Biochemist: The target is an anti-sigma factor antagonist from Paenibacillaceae, and the binder is a nanobody.

Target sequence: MFKYELIDEEATTVISFEGDLDIDATELMEEEIAPKLYDCSNIKIDFSKVQFVDSSGIGLLITLIHHLRERGIRVRIFHVSDEVRIVFEMLQLPDIMGADVLPEFEHS

Starting design: QVQLQESGGGLVQAGGSLRLSCAASGSIVSNNVMGWYRQAPGKQRELVAVINSRGTNYADSVKGRFTISRDNAKNTVYLQMDSLRPEDTAVYYCNALDLTYGGLNYWGQGTQVTVSS

How does the nanobody sit?

Structural biologist: The structures, like the effect of every mutation, come from computer prediction rather than measurement. Numbering runs sequentially along each chain, without an antibody scheme. The nanobody uses its framework as well as its loops. Its Y37, N95, N105 and W107 make hydrogen bonds around target S55 and S56, and its Q44 bonds to target D20. Binder L47, V50 and N57 cover the helical patch at target M90 and L91, while binder N52 and R54 reach target Q92 and D95. In CDR3, L99 meets target I96 and G102 bonds to target T63.

Biochemist: What does N57->Q + N105->D do?

Structural biologist: Predicted binding is weaker. In CDR2, Q57 still touches target M90 but loses the hydrogen bond to its backbone. In CDR3, D105 bonds to target S55 and S56 but gives up the S55 backbone. Binder V50 also leaves target L91, and the backbone-to-backbone bond from binder G102 to target T63 goes. Either mutation could be responsible, and the starting design remains the parent, the one we build on.

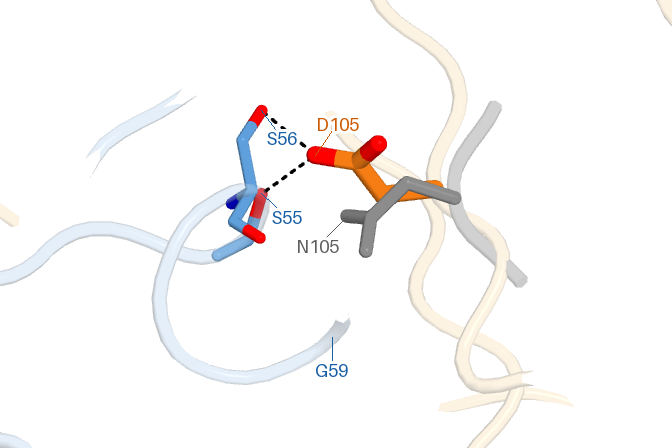
N105->D beside target S55, S56 and G59, with the old side chain in gray, the new one in orange and target residues in blue. In every panel, a dashed line is a polar contact in that particular model; the text counts only contacts that most of the models share.

Biochemist: And N32->Y + L99->T?

Structural biologist: The modelled interface improves, so this becomes the parent. Position 32 in CDR1 has no steady target contact before or after. In CDR3, T99 touches target I62 as well as the I96 that leucine reached, although G102 loses its backbone-to-backbone bond with target T63. A compact, branched side chain may fit those isoleucines better, but the credit belongs to the pair.

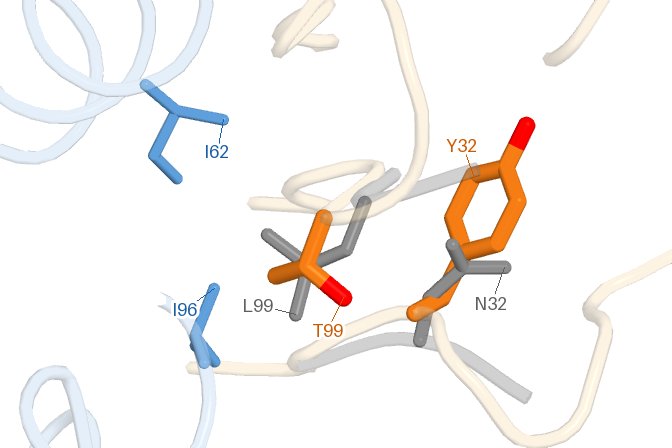
L99->T and N32->Y, with target I62 and I96.

Biochemist: What about N52->L + L97->F?

Structural biologist: That design is predicted to bind more weakly. Leucine at CDR2 position 52 rests against target Q92 but cannot hydrogen-bond to it as asparagine does. In CDR3, L97 only grazes target S55, I58, G59 and I62, whereas F97 presses on them all. Meanwhile binder V50 loses its packing with target L91, and binder W107 with target S55. The ring may gain its contacts at its neighbours' expense.

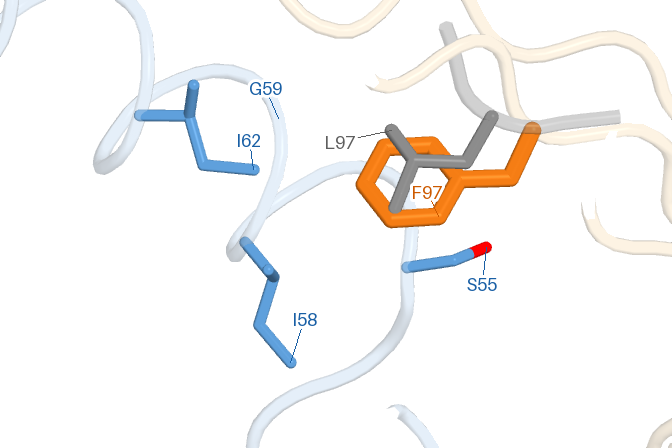
L97->F with target S55, I58, G59 and I62.

Biochemist: How does N105->Q fare?

Structural biologist: The modelled interaction gets much weaker. Q105 keeps the bond to the backbone of target S55 but loses the one to its side chain, along with contact with target S56. Binder Y37 and N95 lose their hydrogen bonds to S55 too, and Y37 comes away from target D54. Glutamine is the same amide on a longer stalk, so I infer that the extra length disrupts a tight polar network.

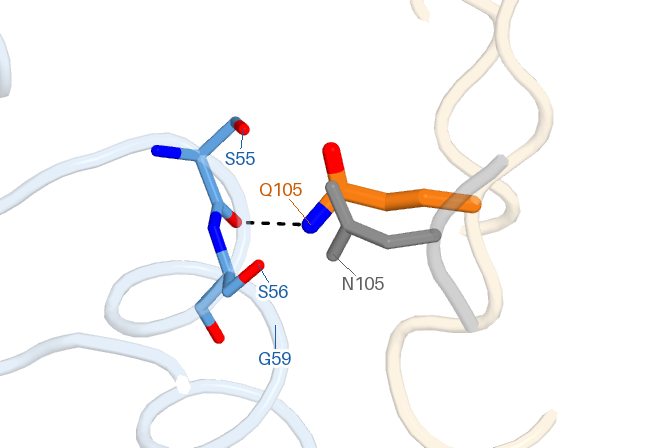
N105->Q next to target S55, S56 and G59.

Biochemist: What happens with G102->Y?

Structural biologist: Predicted binding is essentially unchanged. This CDR3 glycine makes a backbone hydrogen bond to target T63, and tyrosine instead lies against target T63, H66 and H67. There seems to be room for a ring, but the exchange brings no net gain, and the parent keeps glycine.

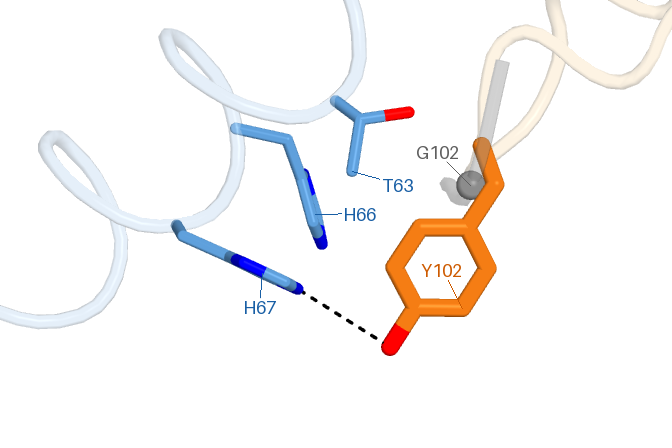
G102->Y with target T63, H66 and H67.

Biochemist: And L97->F on its own?

Structural biologist: It is predicted to be severely damaging. The ring again meets target S55, I58, G59 and I62, and now L91 too. Binder N52 gains packing with target Q92, but binder Y37 loses its packing with target S55, V50 leaves target L91, and N57 loses its bond to the target M90 backbone. Leucine's light contact apparently does not mean there is space to fill. The contacts don't explain why the version with L52 suffers less.

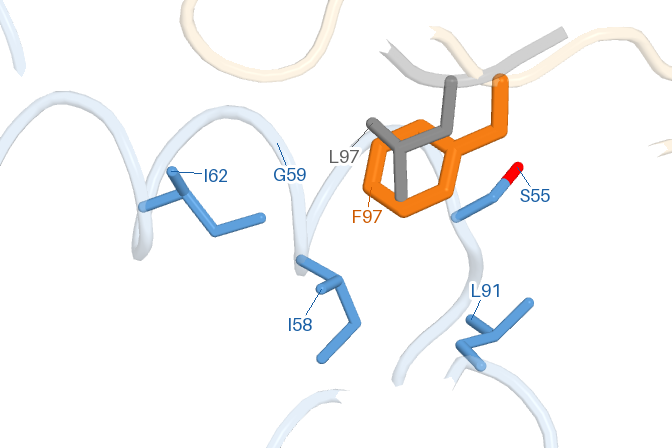
L97->F among target S55, I58, G59, I62 and L91.

Biochemist: What does G103->N do?

Structural biologist: It is predicted to be tolerated, without benefit, so the parent stands. This CDR3 glycine brushes target G59, I62 and T63, and asparagine brushes only T63. The backbone bond to T63 passes from binder G102 to Y101, which suggests the loop can adjust.

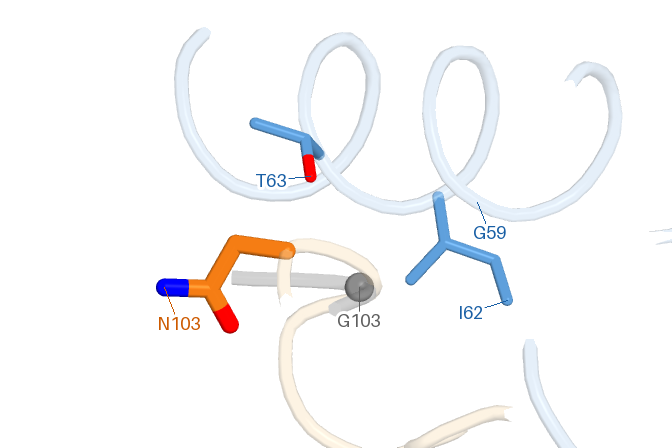
G103->N near target G59, I62 and T63.

Biochemist: How about L97->W + G103->R?

Structural biologist: The modelled interface deteriorates sharply. Both original residues lie lightly along the target helix carrying G59 and I62, but the new design cannot be placed reliably, so its contacts are unknown. Given the phenylalanine result, I suspect the bulk of tryptophan, though arginine may contribute.

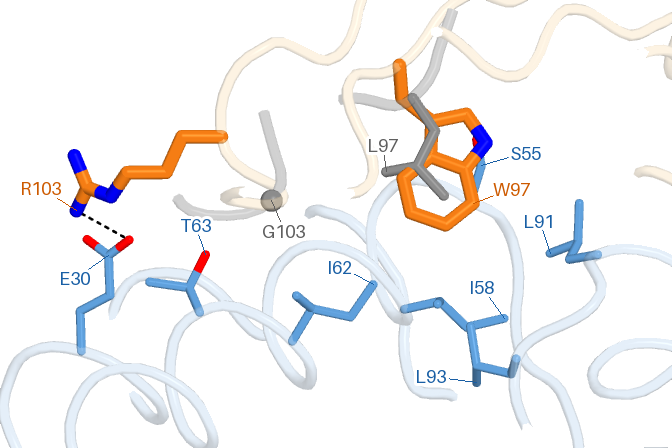
L97->W and G103->R, with target residues including S55, I58, I62, T63 and L91.

Biochemist: And G103->S?

Structural biologist: The modelled interaction stays about the same. Where glycine only skims the helix, S103 makes a backbone hydrogen bond to target T63. An added bond need not improve the prediction, and this one is not carried forward.

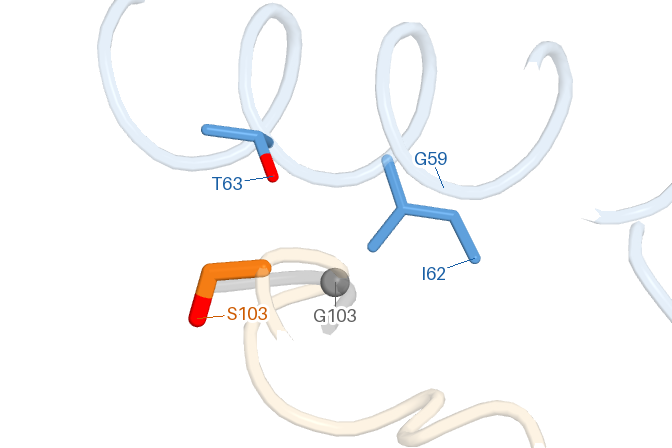
G103->S beside target G59, I62 and T63.

Biochemist: What comes of V33->Y + R54->Y?

Structural biologist: The pair is predicted to be neutral, and neither is kept. In CDR1, V33 hardly reaches target L91, while Y33 settles against target I96. In CDR2, Y54 loses arginine's salt bridge to target D95 and finds no steady replacement. The backbone bond to target T63 moves from binder G102 to G103. Gain and loss may cancel, or neither may matter much.

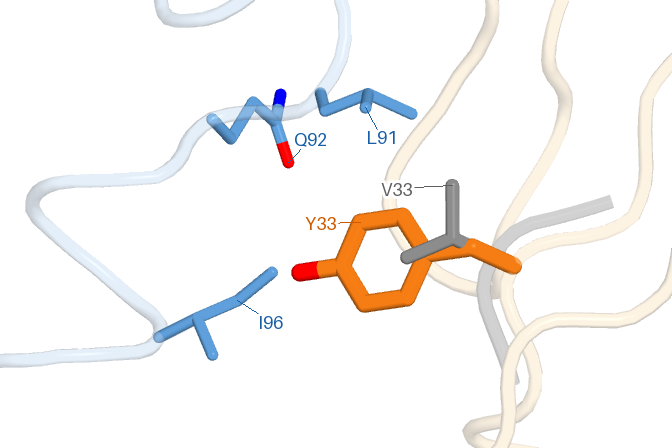
V33->Y with target L91, Q92 and I96.

Biochemist: What about N52->I + L97->Y?

Structural biologist: Predicted binding is far weaker, and no dependable arrangement of the complex emerges. Isoleucine cannot make asparagine's hydrogen bond to target Q92, and tyrosine puts another ring opposite target I58 and G59. That fits crowding at binder position 97, but the two effects cannot be separated.

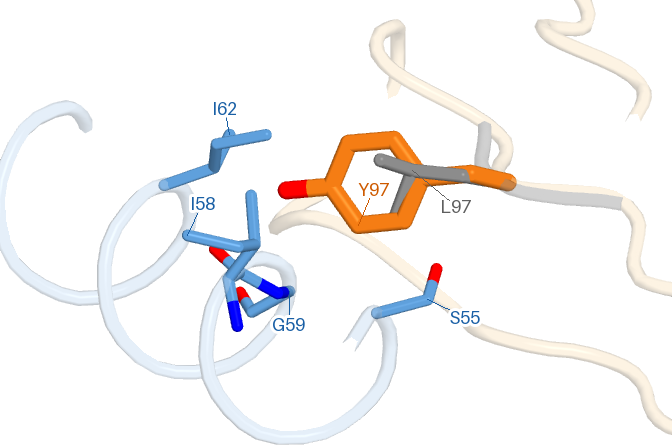
L97->Y laid onto the parent's pose, with target S55, I58, G59 and I62.

Biochemist: And N52->D + Y101->R?

Structural biologist: Predicted binding hardly moves, and the parent stays. D52 only grazes target Q92, without the hydrogen bond. In CDR3, Y101 leans on target H66, whereas R101 has no steady partner. Losing both contacts at little cost suggests neither is essential.

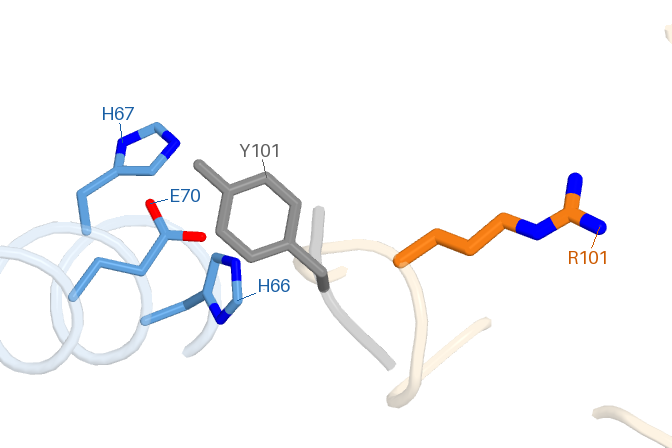
Y101->R near target H66, H67 and E70.

Biochemist: How does N95->Y turn out?

Structural biologist: It is predicted to be highly damaging. Binder N95, at the base of CDR3, hydrogen-bonds to target S55. With tyrosine the binding position becomes too uncertain to read contacts from. Probably a large ring cannot fit into the polar cluster around that serine.

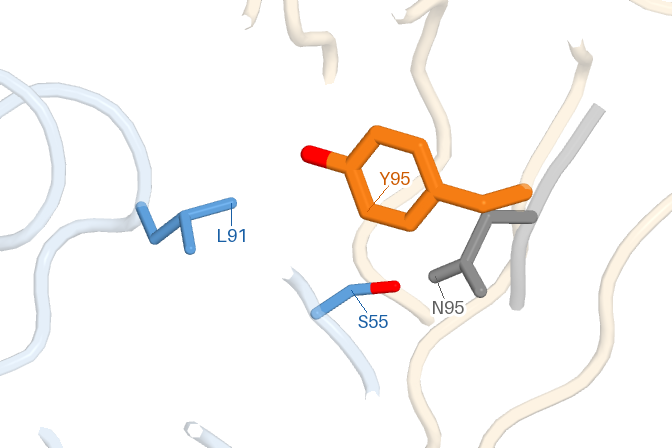
N95->Y with target S55 and L91.

Biochemist: What does N57->L do?

Structural biologist: The modelled interaction gets weaker. Leucine still touches target M90 but cannot bond to its backbone, and binder V50 loses target L91. The design with Q57 shows the same losses, so asparagine seems to have both the polarity and the length to hold this part of CDR2 in place.

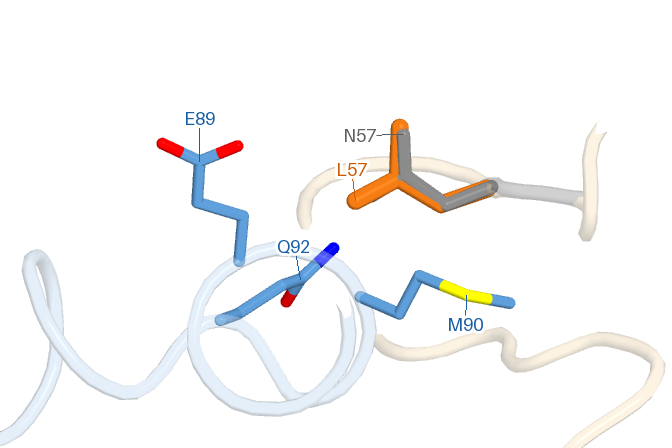
N57->L beside target E89, M90 and Q92.

Biochemist: And N105->S?

Structural biologist: This design is predicted to bind more tightly and becomes the parent. S105 keeps a hydrogen bond and close contact with target S55, while giving up the S55 backbone bond and contact with target S56. Lost contacts cannot by themselves explain a gain. Since the longer glutamine does so poorly, I infer that a short polar side chain lets the cluster settle more comfortably.

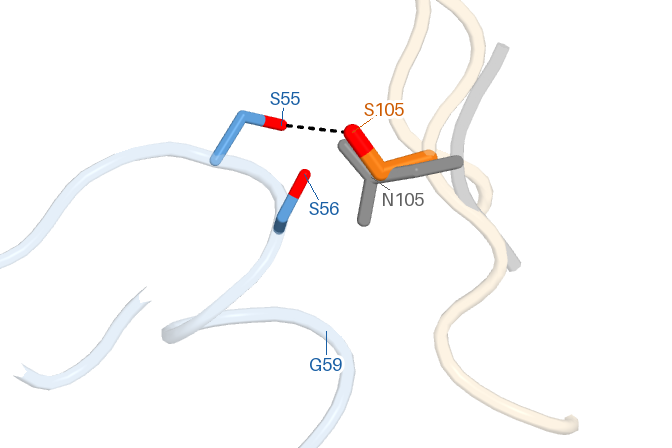
N105->S with target S55, S56 and G59.

Biochemist: What about Y58->L?

Structural biologist: The modelled interface is about as good as before, and tyrosine stays. Either side chain only just reaches target M90, so this position beside binder N57 appears peripheral.

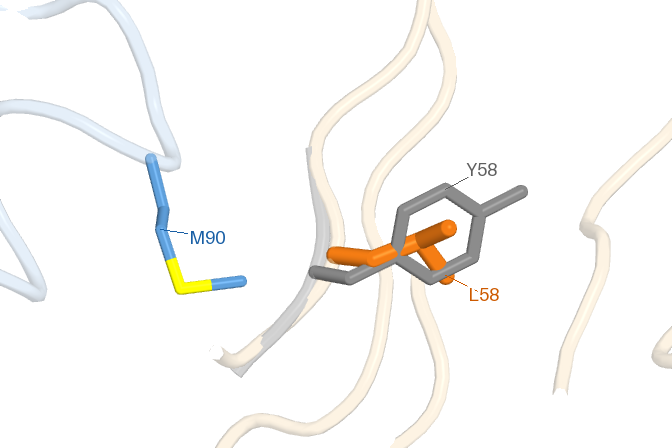
Y58->L next to target M90.

Biochemist: Which design comes out best overall?

Structural biologist: The one carrying N32->Y + L99->T + N105->S. Its predicted binding is far stronger than the starting design's, and its interface is modelled with confidence.

Final design: QVQLQESGGGLVQAGGSLRLSCAASGSIVSNYVMGWYRQAPGKQRELVAVINSRGTNYADSVKGRFTISRDNAKNTVYLQMDSLRPEDTAVYYCNALDTTYGGLSYWGQGTQVTVSS

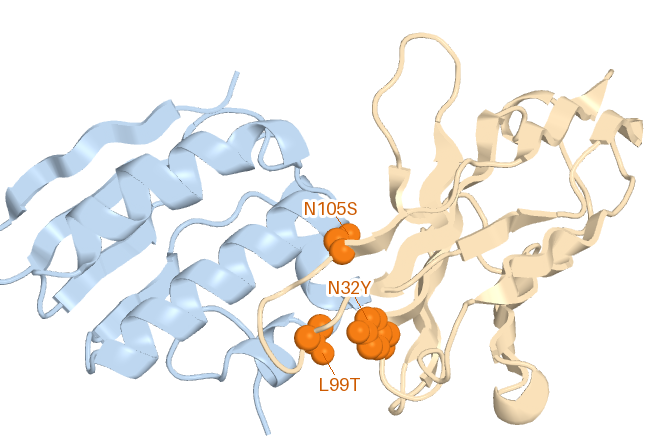
The whole final complex, with the target in pale blue, the binder in pale orange and side chains that differ from the start as orange spheres.

Biochemist: So what does this target want from a binder?

Structural biologist: The predictions favor a close polar fit around target S55 and S56, supplied by binder Y37, N95, W107 and a small serine at 105. At target M90 and L91 they favor nonpolar cover from binder L47 and V50, with N57 bonding to the M90 backbone. The target's isoleucines I58, I62 and I96 suit modest side chains, leucine at binder position 97 and threonine at 99, though T99 is only seen together with Y32. Binder Q44 holds target D20 and F52 at the start and the end, but is never varied.

Binder positions 58 and 101 to 103 look more forgiving, and the salt bridge to target D95 is absent from the final model. Avoid aromatic rings at binder positions 95 and 97, lengthening 105, and losing the backbone bond made by 57. In these predictions, preserving the fit around target S55 and M90 matters more than adding contacts.